The starting design was a 63-residue, three-helix minibinder that sat against a lysozyme-like domain-containing protein from Hypocreales, mainly through its first helix and the following loop. All structures and binding outcomes here were computed, not measured.

Target: MRFASALAAVAALSCSPFAAAQDQQQQPQPKRDYAAIIKATFKDNEPCKPNQPDCRSPAQAAPFLEKSFRDYGLTCPAEQAAVLAVIALESGEFHYKRNMFPPPGKPGQGTVNMQSPLYNLRYAKSIPALAAQVANVTEEMISGLPAVELNRILALVQVDDYNFGSGSWFMATQCPKSVRNVLRKNPEQGWYEYNSKCVGVPGDVSTRLEYWTRAKAAFQLK

Starting binder: MKASPAVKRQLKDYRRQMTRIKNAKPFEEELMDLYENGDFSSDEERLAAMAALAEKFEKLDAE

On helix 1, binder K12 formed a salt bridge with target D44, R16 lay against target L89 and Y96, and T19 hydrogen-bonded to target R208. Binder D13, Y14 and Q17 gathered around target F101. In the loop, binder R20 paired with target E90, though close to the like charge of target R208. On helix 2, binder K25 paired with target D204, and E28 hydrogen-bonded to target S206.

The binder mutations R16V, T19Y, I21Y and E58I greatly weakened predicted binding. The variant had no reliable placement on the target, so its contacts were unknown. Valine probably lacked the reach of R16 toward target L89 and Y96, while tyrosine may have crowded the spot where T19 met target R208.

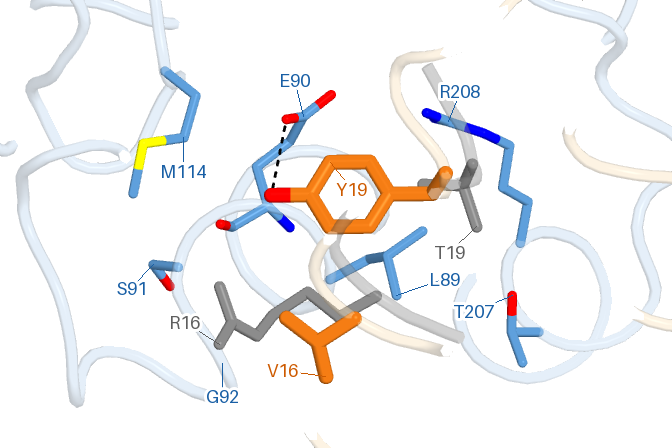
T19Y and R16V near target L89, E90 and R208, with old side chains gray, new ones orange and target residues blue. Each close-up shows one of several predicted models, with close polar atoms joined by dashes; the text goes by what most predictions agree on, which may be fewer bonds.

The way I see it, Q10F, R16Y, A24V and K25Y were a large loss for predicted binding. No convincing complex emerged. Tyrosine could not reproduce the salt bridge from binder K25 to target D204, and a rigid ring may have been a poor substitute for the flexible R16.

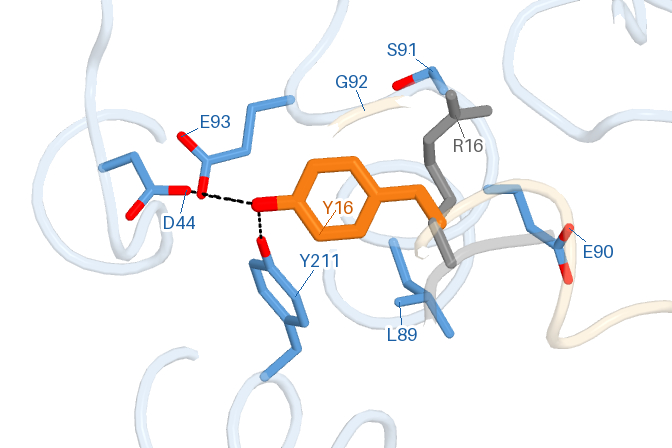
R16Y beside target L89, E90 and Y211.

Following R16D, Q17F, A24Y and K25H, the target was expected to be bound far worse than by the starting design. The binding geometry was uncertain, but aspartate at binder position 16 would have put a short, negative side chain beside the hydrophobic target L89 and acidic E90.

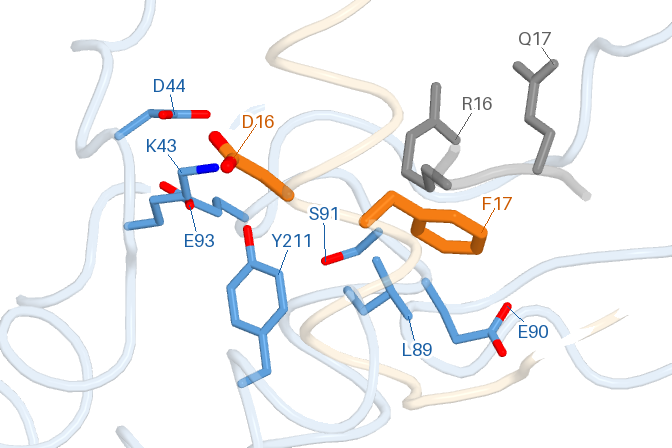
Q17F and R16D overlaid on the earlier design's pose, near target D44, L89 and E90.

R16N, Q17M, R20K and A24G sharply weakened modelled binding, leaving no dependable pose. Lysine kept the charge that binder R20 offered target E90, but lacked arginine's broad hydrogen-bonding head. Asparagine also shortened position 16, and glycine may have loosened helix 2.

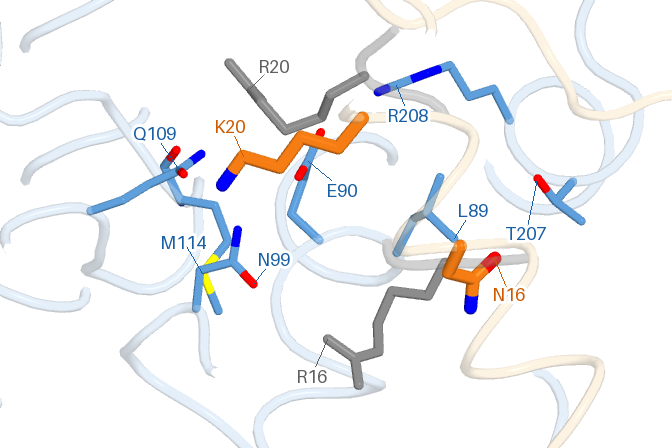
R20K and R16N overlaid on the earlier design's pose, near target L89, E90 and R208.

As I read it, Q17K, T19S, E28D and A54V were a gain for predicted binding, and this variant became the best design so far. Binder S19 kept the hydrogen bonds to target R208 while shedding threonine's packing against target L89 and R208. Binder D28 traded the hydrogen bond to target S206 for contact with target V205. Binder K17 still rested on target F101, which V54 now grazed from helix 3.

The unchanged binder R20 gained a hydrogen bond to the backbone of target E90 and contact with target M114, and no longer sat close to the charge of target R208. A better-seated R20 may explain the gain, but no single mutation could be credited. All four were carried forward.

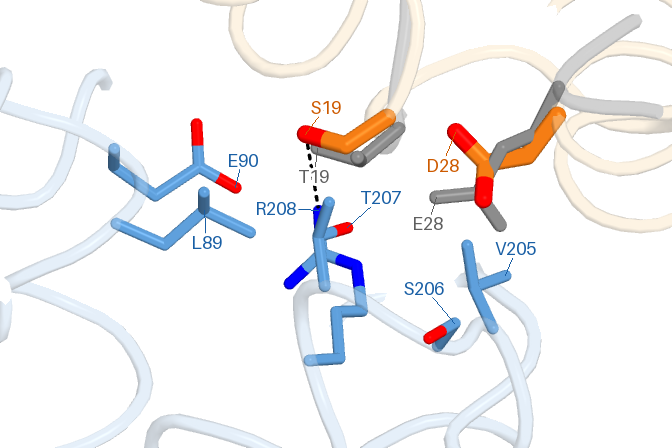
T19S and E28D beside target V205, S206 and R208.

After Y14F, R16Y, M18F and D28K, computed binding was far worse than for the best design so far. No trustworthy arrangement was found. Besides losing R16, the binder carried a bulkier residue where M18 had met target F101, and a reversed charge where D28 had met target V205.

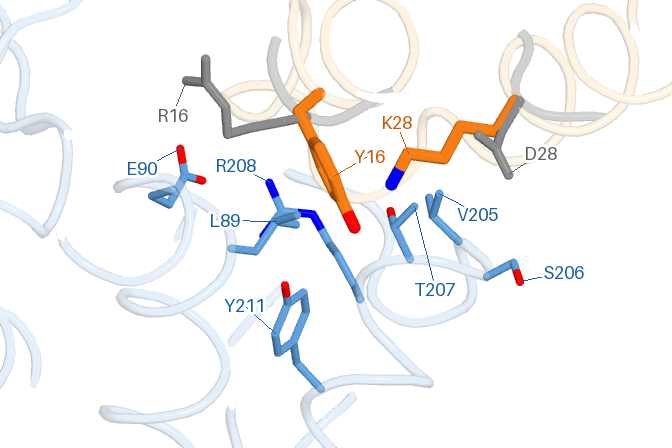
R16Y and D28K overlaid on the earlier design's pose, near target L89, V205 and R208.

R15K, R16A, I21V and K25Y weakened predicted binding severely, and the binder's position became uncertain. Alanine left little to cover target L89 and Y96, and tyrosine removed the charge facing target D204. Lysine at binder position 15 would not have removed the like-charge pairing with target K43.

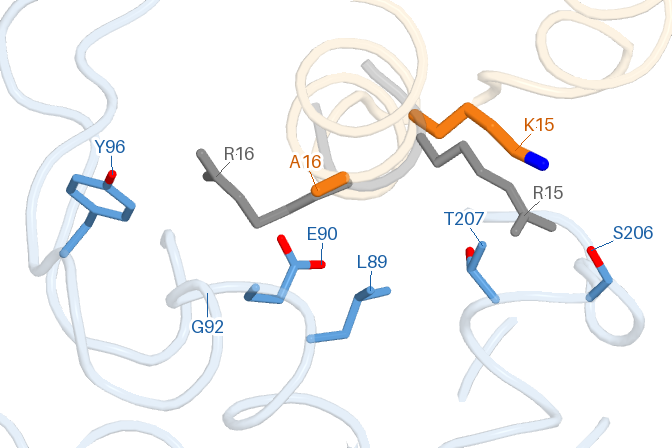
R16A and R15K beside target L89, Y96 and T207.

To my eye, R15S, R16W, S19I and V54Y were a heavy loss for modelled binding. There was no credible pose to inspect. Isoleucine lacked the hydroxyl that binder S19 had presented to target R208, and tryptophan's bulk may have fitted poorly where R16 had lain.

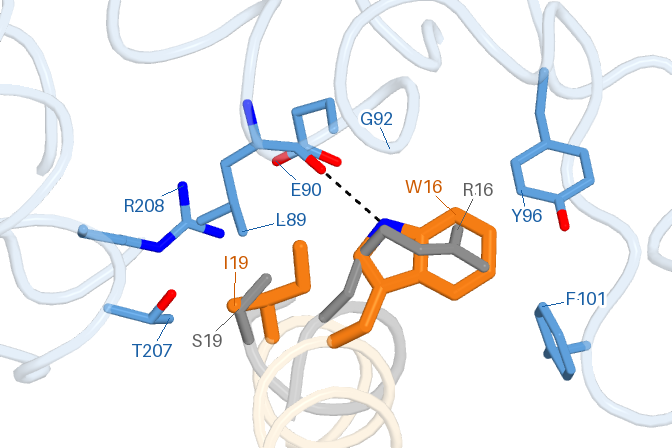
R16W and S19I beside target L89, Y96 and R208.

Following R16W, K17M, R20Y and K22M, the target was predicted to be bound much less well than by the best design so far. The complex was poorly defined. The binder had lost four positive charges, including the partner of target E90, which plausibly cost more than any added hydrophobic surface repaid.

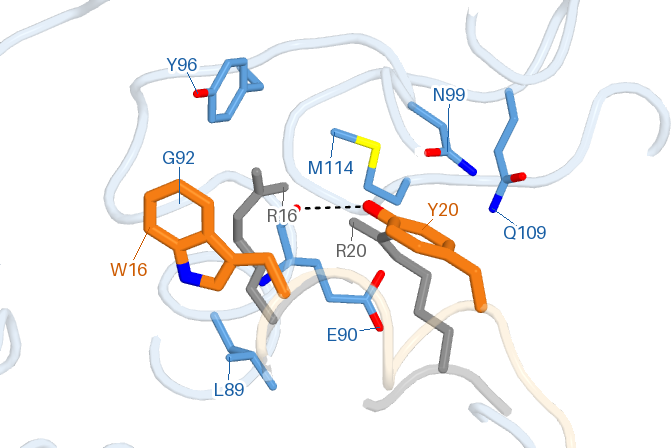
R20Y and R16W beside target E90, Y96 and M114.

R15S, R16I, A24I and D28M greatly reduced expected binding, with no clear placement. Binder A24 and D28 had rested on target P202 and V205, respectively. Those nonpolar residues might suit hydrophobic partners, but any benefit could have been masked by losing the two helix 1 arginines.

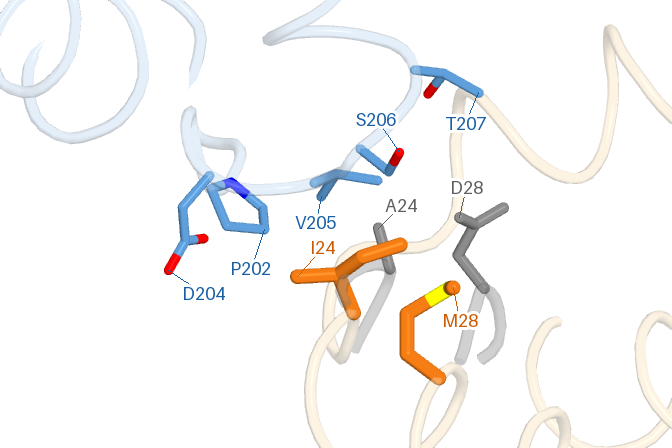
D28M and A24I overlaid on the earlier design's pose, near target P202 and V205.

I counted K8R, L11Y, K12R and K22R as a gain for predicted binding, and all four were carried forward in the new best design so far. Where binder K12 had paired only with target D44, R12 lay against D44 and formed salt bridges to both it and target E46. Arginine's broad charged head suits such neighbouring carboxylates, making it my likeliest explanation, although it was not tested alone. Binder R8, Y11 and R22 made no lasting target contact.

Elsewhere, binder R15 gained a salt bridge to target E210, and D28 settled against target T207, hydrogen-bonding to its backbone. In exchange, binder R20 lost its hydrogen bond to the target E90 backbone, A24 its packing against target P202, and E58 its packing against target F101.

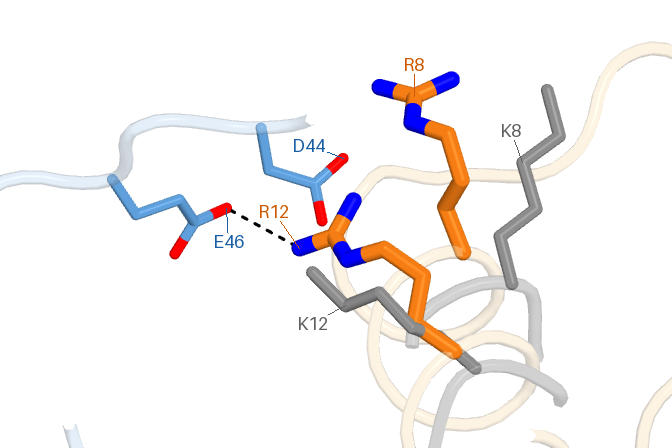
K12R and K8R with target D44 and E46.

With R16T, A24G, M32I and E58V, the target was expected to be bound far worse than by the new best. Binder T16 still touched target L89 but no longer reached Y96. Binder S19 lost a hydrogen bond to target R208, and D28 its packing against target T207. New hydrogen bonds from binder R20, and packing of V54 and V58 against target F101, did not compensate. That suggested reach mattered at position 16, though the other mutations may have contributed.

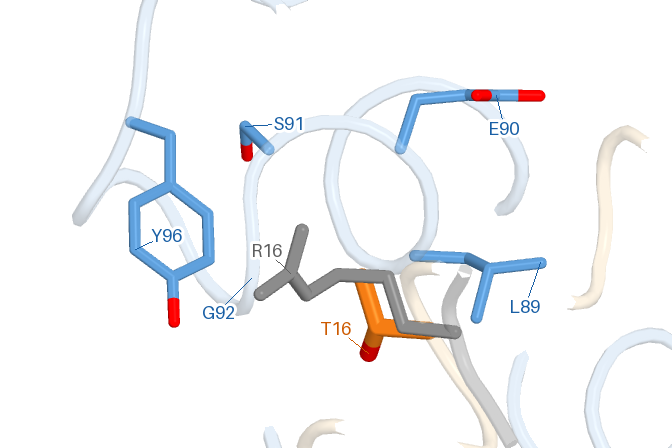
R16T beside target L89 and Y96.

R12N, S19Q, R20F and I21K strongly weakened computed binding, and no reliable complex emerged. Neutral residues at binder positions 12 and 20 could not sustain the salt bridges to target D44, E46 and E90. Keeping R16 was apparently not enough.

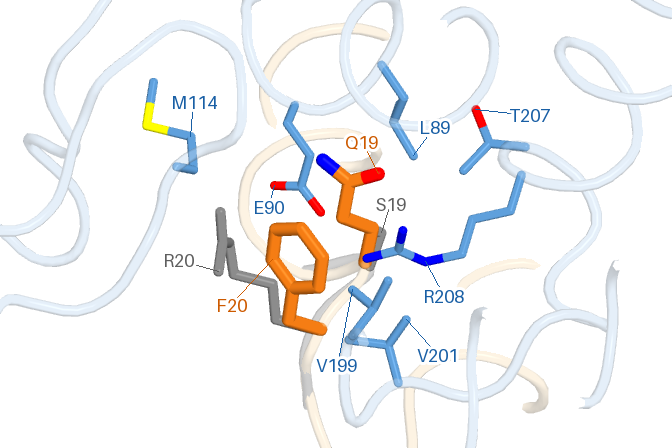
R20F and S19Q overlaid on the earlier design's pose, near target E90, M114 and R208.

The way I see it, R12Y, K17E, R20L and M32V were a major loss for predicted binding. Binder Y12 offered target D44 a hydrogen bond in place of the salt bridges, and L20 left target E90 to brush target G200 and V201. Binder E17 still lay on target F101, and V32 remained peripheral. The lost charge pairs probably outweighed new hydrogen bonds from binder R15 and D28 to target S206.

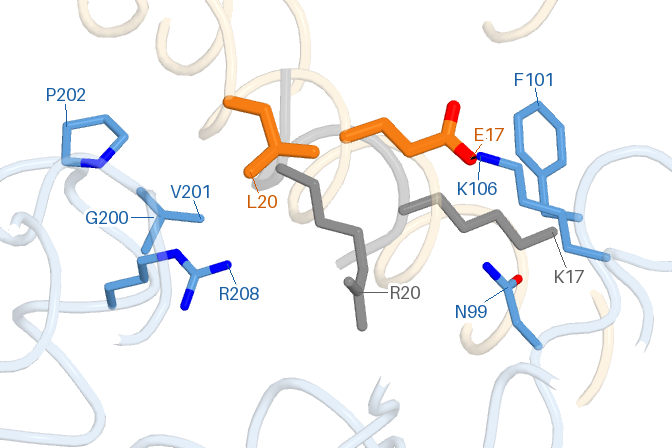
R20L and K17E beside target F101, G200 and V201.

Following K17L, M18V, S19D and R20K, modelled binding fell far below that of the best design so far. Aspartate might have paired with target R208 and lysine with target E90, yet no convincing pose appeared. The contacts did not settle why, though shape may have mattered as well as charge.

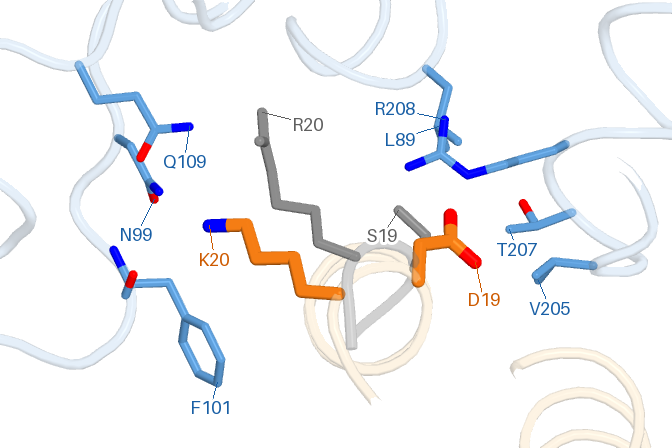
R20K and S19D overlaid on the earlier design's pose, near target L89, Q109 and R208.

R9N, S19H, R20E and K25R greatly weakened predicted binding and left the placement uncertain. Glutamate at binder position 20 would likely have repelled target E90, and histidine may have been too large for the place S19 held beside target R208.

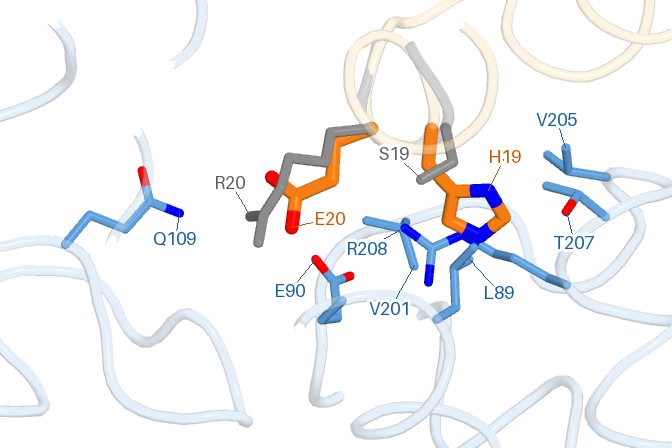
S19H and R20E overlaid on the earlier design's pose, near target E90 and R208.

The best design overall carried K8R, L11Y, K12R, Q17K, T19S, K22R, E28D and A54V. It was predicted to bind far better than the start, with a confidently modelled interface.

Final binder: MKASPAVRRQYRDYRRKMSRIRNAKPFDEELMDLYENGDFSSDEERLAAMAALVEKFEKLDAE

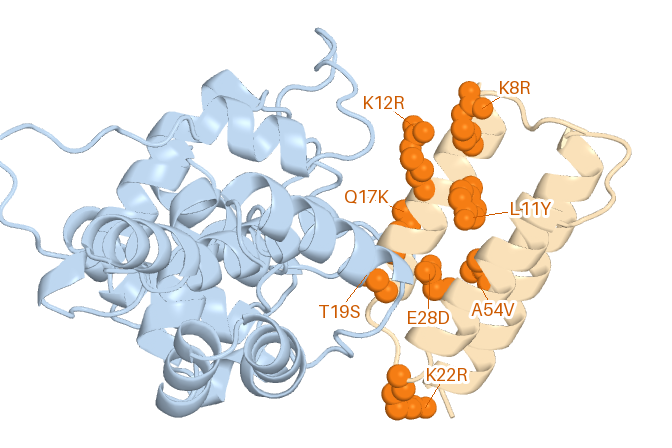
The whole final complex, with the target pale blue, the binder pale orange and side chains that differ from the start as orange spheres.

Against this target, the predictions favored long, positive side chains along helix 1 and its loop: binder R12 for target D44 and E46, R15 for target E210, R16 across target L89 and Y96, and R20 for target E90. They also favored a small hydroxyl residue at binder position 19, facing target R208. The nonpolar stretches of binder K17 and M18 covered target F101. On helix 2, the favored design used a small A24 against target V205, a positive K25 for target D204, and a short D28 hydrogen-bonded to the backbone of target T207.

The main thing to avoid was replacing binder R16 or R20. Every variant that lost predicted binding changed at least one, whether to an aromatic, aliphatic, polar or acidic residue, or even to lysine at position 20. Residues other than serine or threonine at position 19 also appeared only in losing variants. Since mutations always came in groups, these preferences remained inferences, strongest for keeping those two arginines.